Researcher: The target is a ThiS family protein from Ferrimicrobium: MLVRFFGTAKALAGADSIELAVEGGTLAQLIERLGEQCGPEMKALLPFCRFANGSEVLDLSSAVPRAGELVVLPPVSGG

The starting design is an antibody Fv: VH: EVQLVESGGGLIQPGGSLRLSCVVSGFTVSDNIMSWIRQAPGKGLEWVSVIWPDGSTDYADSVKGRFTISRDSSQNTLYLQMNSLRAEDTAVYYCARGPTPANAWGQGTLVTVSS VL: DIQMTQSPSPLSASVGDRVTITCQASQDIIIALNWYQQKPGKAPKLLIHDAKKLQAGVPSRFSGSGSGTDFTFTISSLQPEDIATYYCQQTLEDPATFGGGTKVEIK

Structure prediction before any mutation:
């Protein structure tokens, strides 16, 4: 599963995207593993993020997309 | 029920200072991302500042170094300290819950900076 | 910075009309777009987040669609209380940017 990051999530991940192993399950389970892999600052950010499959935002109870990518959309501030 | 109530606006001369307050009920300020957003008369919306649950802050370039966002968890209140005010800071200032999008807003408090 | 272009502005319509407002982003923002309503003299109100998700308590005559760079906000049957300025906002990257607004008036 390819996970793409934007904004502050990209800075915390240190990359535009990462590969995360998934064997089924829910988005909530994937997000927990994402936080464990990326560290405590990402773990603290993720509850405020939105997650999308490219065309719509996903519920935490949703199944992880079988193909394609997951997009992590953190809160942003004005400039 | 969620409520955000701003106060502290008024008329001030350029170079002056004001402190805005936003008293919150229905949720805990320190558990949420909180923002100040302003709107100049007849103009659109402009983000001013944000404070995160961990206490980190960010500011629009136009106010950085002059404005300071803070909060008081015991009073469930958000603040904006505005120093070195300029005419272009004239606006209605809104307190808002959330990241973008801001999903709860106060009614706003008017700040007028005029000689 | 990601620029947001709204059209039309202003817009005049009759009660009962279908009203369509468009918002175009200068780059792909996926679905990271919100719509706000601001009635005269009032604070803005979030109507739609993430392109098409309707906020709780918002009437079903309001809807949003689109992804990528082109987004549409629709009022299926305009009501007198819908007189307001409508703003889109991208939330993909800092700084979050608003469109210029579309003022909706009744003929």
């Amino acid at each position: 599963m390819l996970v793409r990051f934007f904004g502050t999530a990209k800075a915390l991940a240190g990359a535009d995207s990462i590969e995360l192993a998934v064997e089924g399950g829910t988005l909530a389970q994937l997000i927990e593993r994402l936080g464990e892999q990326c560290g405590p600052e990402m773990k603290a950010l993720l509850p405020f993020c939105r997650f999308a499959n490219g065309s719509e935002v996903l519920d935490l109870s949703s199944a992880v997309p079988r193909a394609g990518e997951l997009v992590v959309l953190p809160p942003v501030s004005g400039g | 029920e969620v409520q955000l109530v701003e106060s502290g606006g008024g008329l001030i001369q350029p170079g002056g200072s004001l402190r805005l307050s936003c008293v919150v009920s229905g949720f805990t300020v320190s558990d949420n991302i909180m923002s100040w957003i302003r709107q100049a008369p007849g103009k659109g919306l402009e983000w001013v500042s944000v404070i995160w649950p961990d206490g980190s802050t960010d500011y629009a370039d136009s106010v950085k170094g002059r404005f300071t966002i803070s909060r008081d968890s015991s009073q469930n209140t958000l603040y904006l300290q505005m120093n070195s005010l300029r005419a272009e800071d004239t606006a209605v200032y809104y307190c808002a819950r959330g990241p973008t999008p801001a999903n709860a807003w106060g009614q706003g408090t008017l700040v007028t900076v005029s000689s | 910075d990601i620029q947001m272009t709204q059209s039309p502005s202003p817009l005049s319509a009759s009660v009962g009309d279908r009203v369509t407002i468009t918002c175009q982003a200068s780059q792909d923002i996926i679905i990271a777009l919100n719509w706000y309503q601001q009635k005269p003299g009032k604070a803005p109100k979030l109507l739609i987040h993430d392109a098409k998700k309707l906020q709780a308590g918002v009437p079903s005559r309001f809807s949003g669609s689109g992804s990528g760079t082109d987004f549409t906000f629709t009022i299926s049957s305009l009501q007198p209380e819908d007189i307001a300025t409508y703003y889109c906002q991208q939330t993909l990257e800092d700084p979050a940017t608003f469109g210029g607004g579309t003022k909706v008036e009744i003929k």

Where do they meet?

Modeller: The site spans the target's strand residues, including Phe6, Arg50 and Leu73, helical Phe48, the Gly54–Val57 loop and the Pro74–Gly79 tail. Numbering is sequential along each chain, not an antibody scheme. All structures and outcomes here are computed, with no assay behind them.

Researcher: The first trial makes VH Tyr59→Phe in CDR-H2 and VL Ala32→Val in CDR-L1. What happens?

Modeller: It is predicted to bind more weakly than the start, our incumbent. VH Tyr59 only grazes target Gly78, and VL Ala32 grazes target Leu73. One mutation removes a hydroxyl and the other adds bulk, but no reliable pose emerges to show which matters.

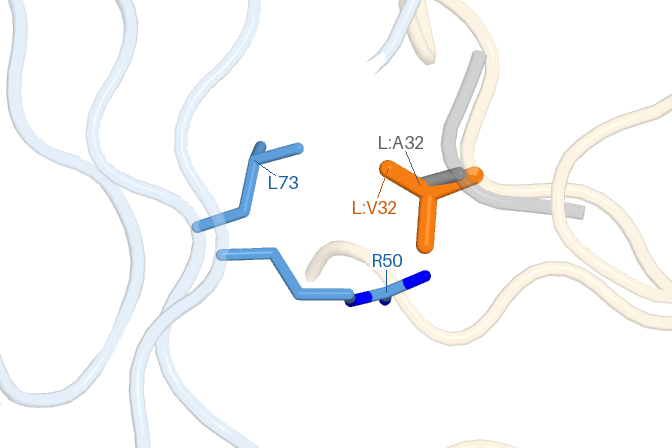
VL Ala32→Val near target Arg50 and Leu73, with the old side chain gray, the new one orange and target residues blue. Each close-up shows one of several predicted models, with close polar atoms joined by dashes; the text follows the consensus of the predictions, so the two can differ.

Researcher: What about VL Ala32→Ile with VL Pro95→Leu in CDR-L3?

Modeller: Predicted binding is reduced, and the complex's geometry is uncertain. Isoleucine may crowd target Leu73. VL Pro95 rests against target Gly78, and replacing its ring could loosen the loop.

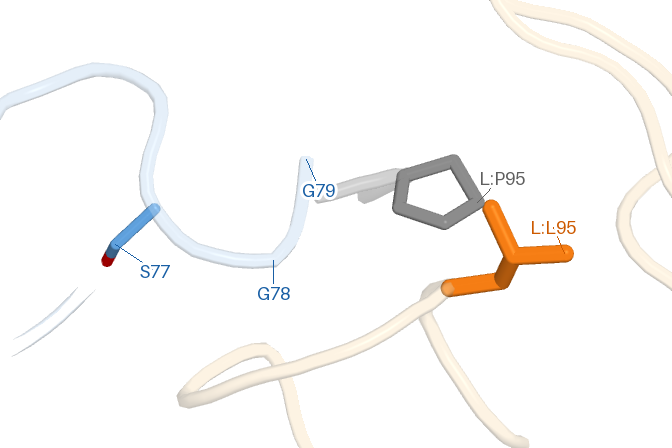
VL Pro95→Leu with target Ser77, Gly78 and Gly79.

Researcher: And VH Asp58→Glu in CDR-H2 with VL Leu92→Phe in CDR-L3?

Modeller: Predicted binding is essentially unchanged. The longer acid keeps the hydrogen bond to target Ser77 and adds packing there. Phenylalanine retains leucine's contact with target Phe6 and reaches Leu73, while VH Thr100 gains packing on target Arg50 and Pro75. The mutations preserve the chemistry, but the extra contacts bring no clear benefit, so the incumbent stays.

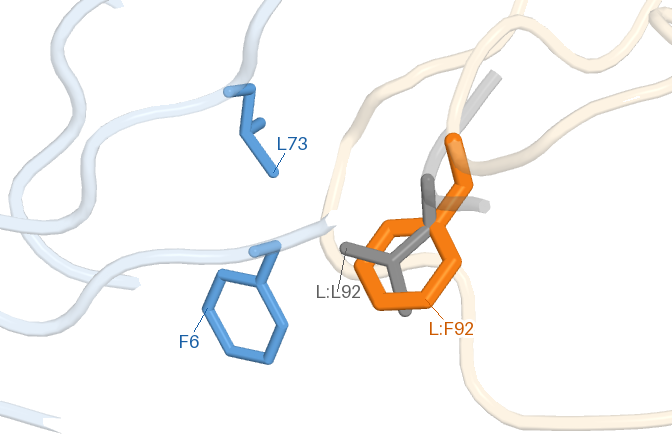
VL Leu92→Phe with target Phe6 and Leu73.

Researcher: How does VH Tyr59→Ser fare with VL Asp94→Tyr in CDR-L3?

Modeller: That design is predicted to bind much more weakly, and cannot be placed with confidence. VL Asp94 lies against target Val76 and hydrogen-bonds to Ser77's backbone and side chain. A bulky ring probably cannot reproduce those bonds, though shrinking VH Tyr59 may contribute too.

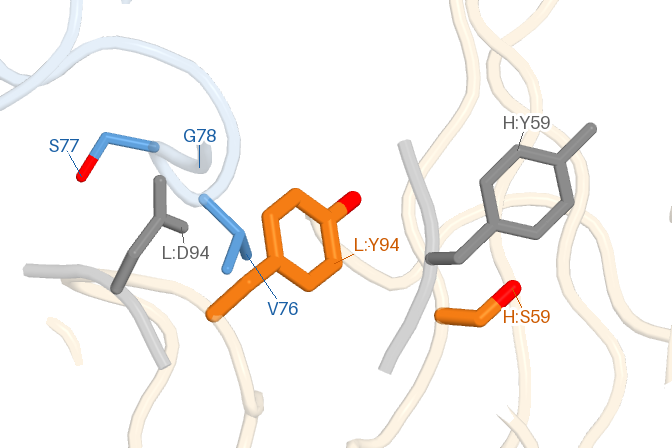
VL Asp94→Tyr and VH Tyr59→Ser with target Val76, Ser77 and Gly78.

Researcher: Next, VH Trp52→Leu in CDR-H2 and VL Ile31→Phe in CDR-L1?

Modeller: The pair reduces predicted binding. VH Trp52 covers target Leu45 and Pro75, and leucine offers less surface. VL Ile31 fits against target Ala52, Ser55 and Glu56, where a ring may be too large. Without a dependable pose, both explanations are conjecture.

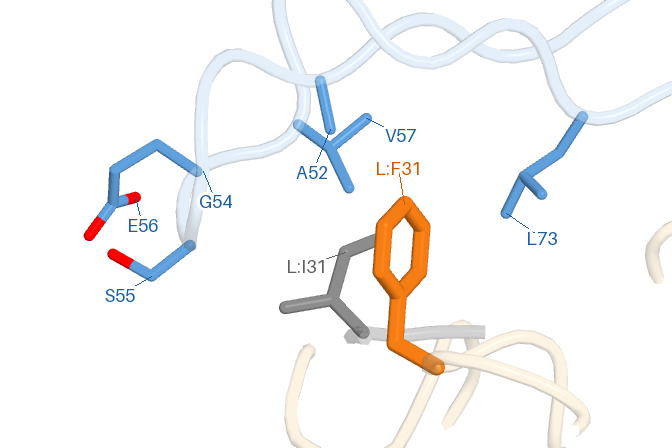
VL Ile31→Phe with target Ala52, the Gly54–Val57 loop and Leu73.

Researcher: What comes of VH Asp58→Leu and VL Leu92→Glu?

Modeller: Predicted binding is sharply reduced, with no trustworthy arrangement. Leucine cannot make VH Asp58's hydrogen bond to target Ser77, and glutamate replaces the hydrophobic partner of target Phe6 with a charge. Either mismatch could be costly.

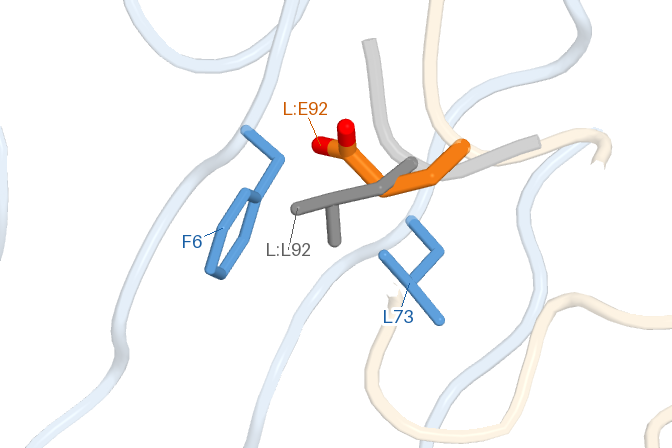
VL Leu92→Glu with target Phe6 and Leu73.

Researcher: And VL Ala32→Arg with VL Glu93→Asp in CDR-L3?

Modeller: This one is predicted to bind far more weakly, its pose unresolved. VL Glu93 only brushes target Val76, and aspartate keeps its charge. Arginine brings bulk and positive charge near target Leu73 and Arg50. Every enlargement of VL Ala32 so far accompanies a loss, suggesting limited room, although none comes alone.

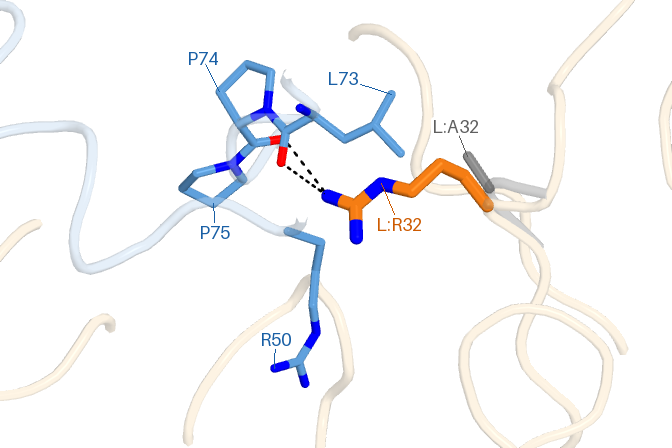
VL Ala32→Arg with target Arg50, Leu73, Pro74 and Pro75.

Researcher: What about VL Thr91→Asp and VL Leu92→Met, neighbours in CDR-L3?

Modeller: They leave predicted binding about the same, and neither is kept. Aspartate preserves the backbone hydrogen bond to target Arg50 and turns the side-chain bond into a salt bridge. Methionine packs against target Phe6 and Leu73. The new charge pair may merely repay the cost of shedding water.

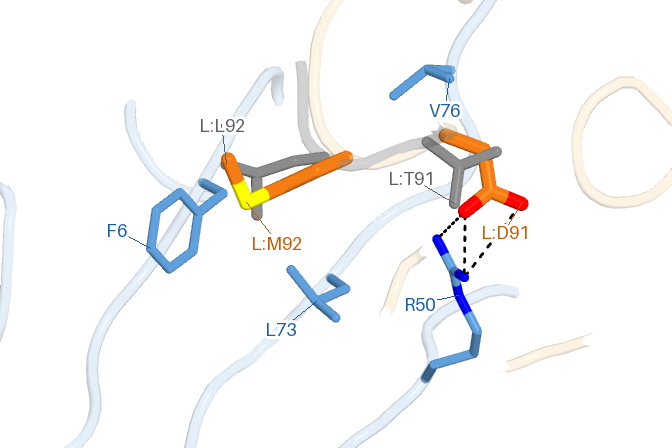
VL Thr91→Asp and Leu92→Met with target Phe6, Arg50, Leu73 and Val76.

Researcher: Then VH Tyr59→Lys with VL Glu93→Leu?

Modeller: Predicted binding holds roughly level, so the incumbent remains. Lysine skims target Gly79 instead of Gly78, and leucine trades a faint contact with target Val76 for packing on Phe6. Both positions seem peripheral, which hints that the earlier losses involving them owe more to the accompanying mutations.

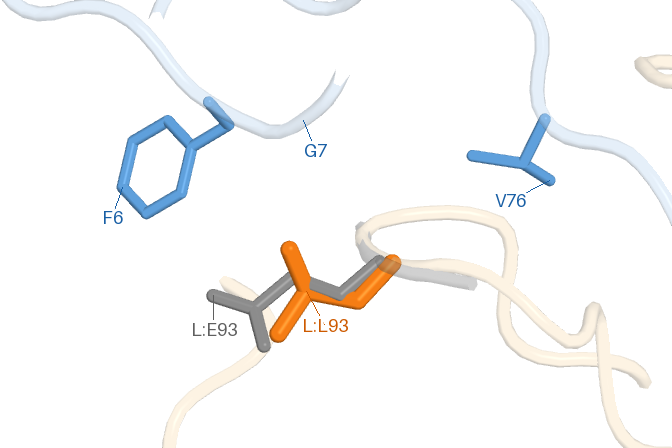
VL Glu93→Leu with target Phe6, Gly7 and Val76.

Researcher: What do VH Gly98→Ser and VH Ala102→Pro do in CDR-H3?

Modeller: The design is predicted to bind more tightly and becomes the incumbent, with both mutations. Neither original residue steadily touches the target; serine now grazes target Val76, while proline makes no lasting contact. VL Asp94 gains packing on target Gly78, but VH Asp58 and Thr100 lose their hydrogen bonds to target Ser77 and Val76. The contacts do not explain the gain. Both mutations restrict backbone freedom, so a steadier loop is one possibility.

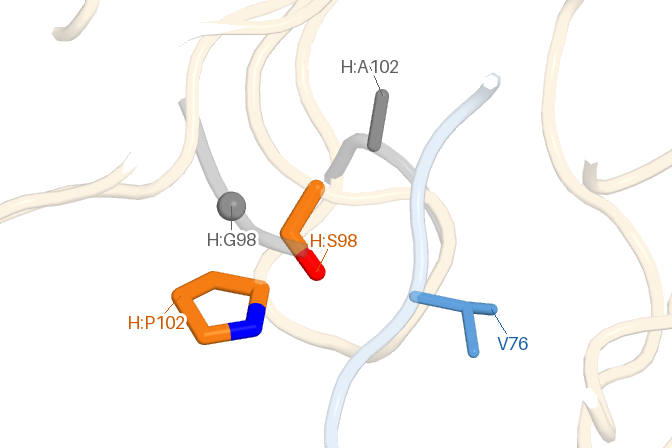
VH Gly98→Ser and Ala102→Pro with target Val76.

Researcher: From there, VL Asp50→Trp in CDR-L2 and VL Asp94→Leu?

Modeller: Predicted binding falls steeply, and no convincing pose remains. In the incumbent, VL Asp50 forms a salt bridge with target Arg50 and touches Val57. VL Asp94 lies along target Val76–Gly79, hydrogen-bonding to Ser77's backbone. Hydrophobic replacements would forfeit both polar interactions, and their costs cannot be separated.

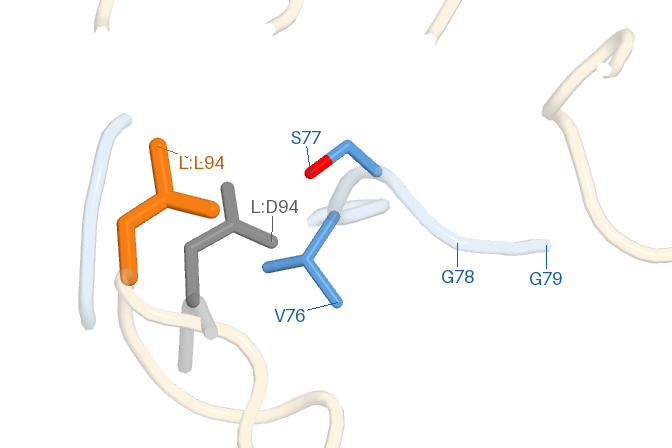
VL Asp94→Leu with target Val76, Ser77, Gly78 and Gly79.

Researcher: And VH Ser35→Thr in CDR-H1 with VL Ile31→Val?

Modeller: Predicted binding is greatly improved, and both mutations pass into the new incumbent. With its extra methyl, threonine packs against target Ser77, which serine only brushes. The shorter valine meets target Ser55 and Glu56 instead of Ala52 and Ser55. Elsewhere, VH Ser98 and VL Lys53 gain hydrogen bonds to the backbone of target Val76 and Val57 respectively, and VH Thr100 packs on target Pro75, though VL Asp94 loses its packing on target Gly78. Together the mutations may let the surfaces settle closer.

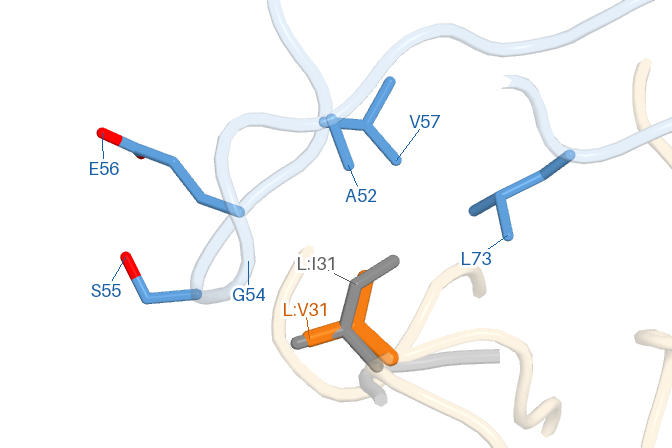
VL Ile31→Val with target Ala52, the Gly54–Val57 loop and Leu73.

Researcher: What about VL Val31→Ile with VL Ala96→Gly in CDR-L3?

Modeller: That combination is predicted to bind much more weakly than the incumbent. Isoleucine returns to target Ala52 and Ser55. VL Ala96 packs against target Gly78 and shares a backbone hydrogen bond with it, whereas glycine only skims the tail. The new bonds from VH Ser98 and VL Lys53 also vanish. Losing alanine's methyl could remove support and loosen the loop.

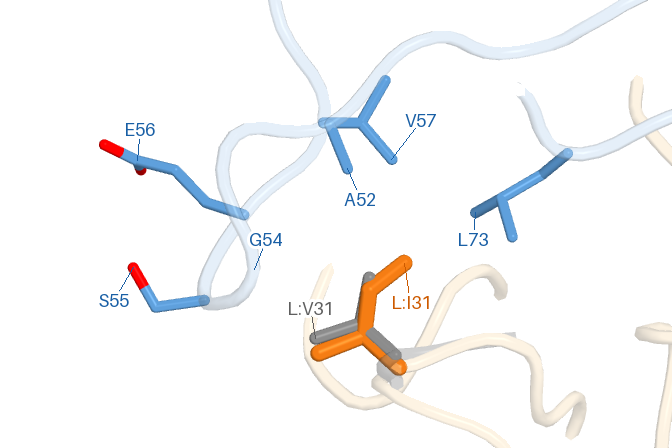
VL Val31→Ile with target Ala52, the Gly54–Val57 loop and Leu73.

Researcher: And VL Val31→Ile with VL Leu92→Ile?

Modeller: Predicted binding is reduced. VL Ile31 adds target Ala52 and Val57 to valine's contacts, and VL Ile92 reaches target Leu73 as well as Phe6. Yet VH Trp47 and Ser98 lose hydrogen bonds to the tail's backbone, and VH Pro99 loses its packing on target Ser77. More local packing may come at the expense of fit across the interface.

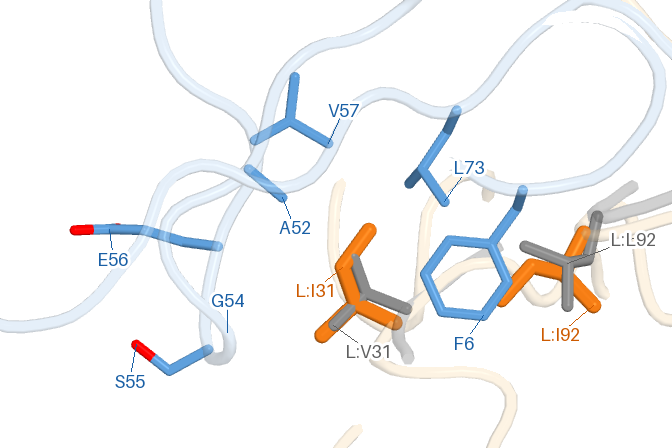
VL Val31→Ile and Leu92→Ile with target Phe6, Ala52, the Gly54–Val57 loop and Leu73.

Researcher: How about VH Thr35→Ser with VL Ala96→Gly?

Modeller: It is predicted to bind more weakly. Serine gives up threonine's packing on target Ser77 for glancing contacts, and glycine's backbone bond goes to target Ser77 instead of Gly78. VH Ile37 now meets target Gly78 and Gly79, while VH Ser98 again loses its bond to target Val76. The tail appears to shift when both methyl groups go.

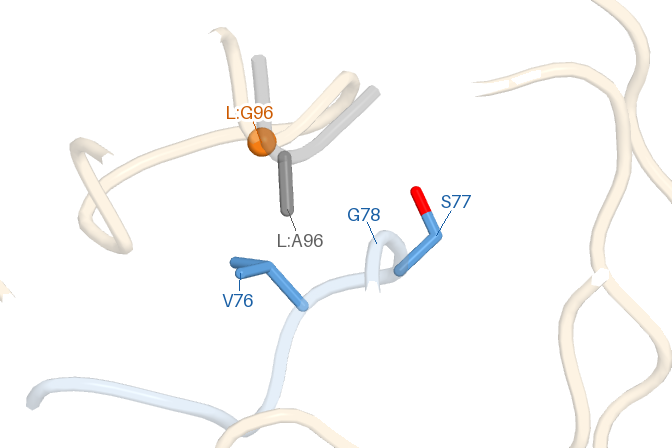
VL Ala96→Gly with target Val76, Ser77 and Gly78.

Researcher: Which design comes out best overall?

Modeller: The one carrying VH Ser35→Thr, Gly98→Ser and Ala102→Pro with VL Ile31→Val. It is predicted to bind far more tightly than the start, with moderate confidence in the interface.

Its sequence is: VH: EVQLVESGGGLIQPGGSLRLSCVVSGFTVSDNIMTWIRQAPGKGLEWVSVIWPDGSTDYADSVKGRFTISRDSSQNTLYLQMNSLRAEDTAVYYCARSPTPPNAWGQGTLVTVSS VL: DIQMTQSPSPLSASVGDRVTITCQASQDIIVALNWYQQKPGKAPKLLIHDAKKLQAGVPSRFSGSGSGTDFTFTISSLQPEDIATYYCQQTLEDPATFGGGTKVEIK

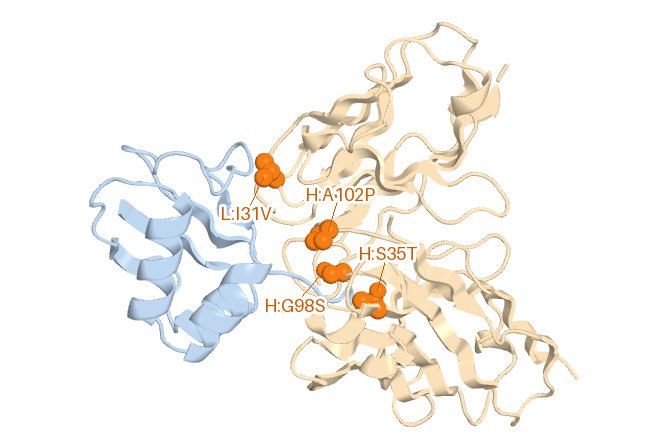
The final complex, with the target pale blue, the binder pale orange and side chains that differ from the start as orange spheres.

Researcher: So what does this target want from a binder?

Modeller: The predictions favor a close fit around the target's Val76–Gly79 tail, with hydrogen bonds from VL Asp94, VH Ser98, framework VH Trp47 and the backbone of VL Ala96, and compact packing from VH Thr35. Target Arg50 suits an acid at VL 50 and a hydrogen-bonding partner at VL 91. Target Phe6 suits a hydrophobic residue at VL 92, while VH Ile33, Trp52 and Pro53 cover the target's Phe48 and Pro75 patch. Beside the target's Ser55 and Glu56, valine is favored at VL 31, and proline at VH 102 may help steady CDR-H3.

They disfavor bulk at VL 31 and 32, glutamate at VL 92, glycine at VL 96, and hydrophobic replacements for VL Asp50 and Asp94. Because the mutations come in pairs, each preference is an inference, and added contacts alone do not ensure tighter predicted binding.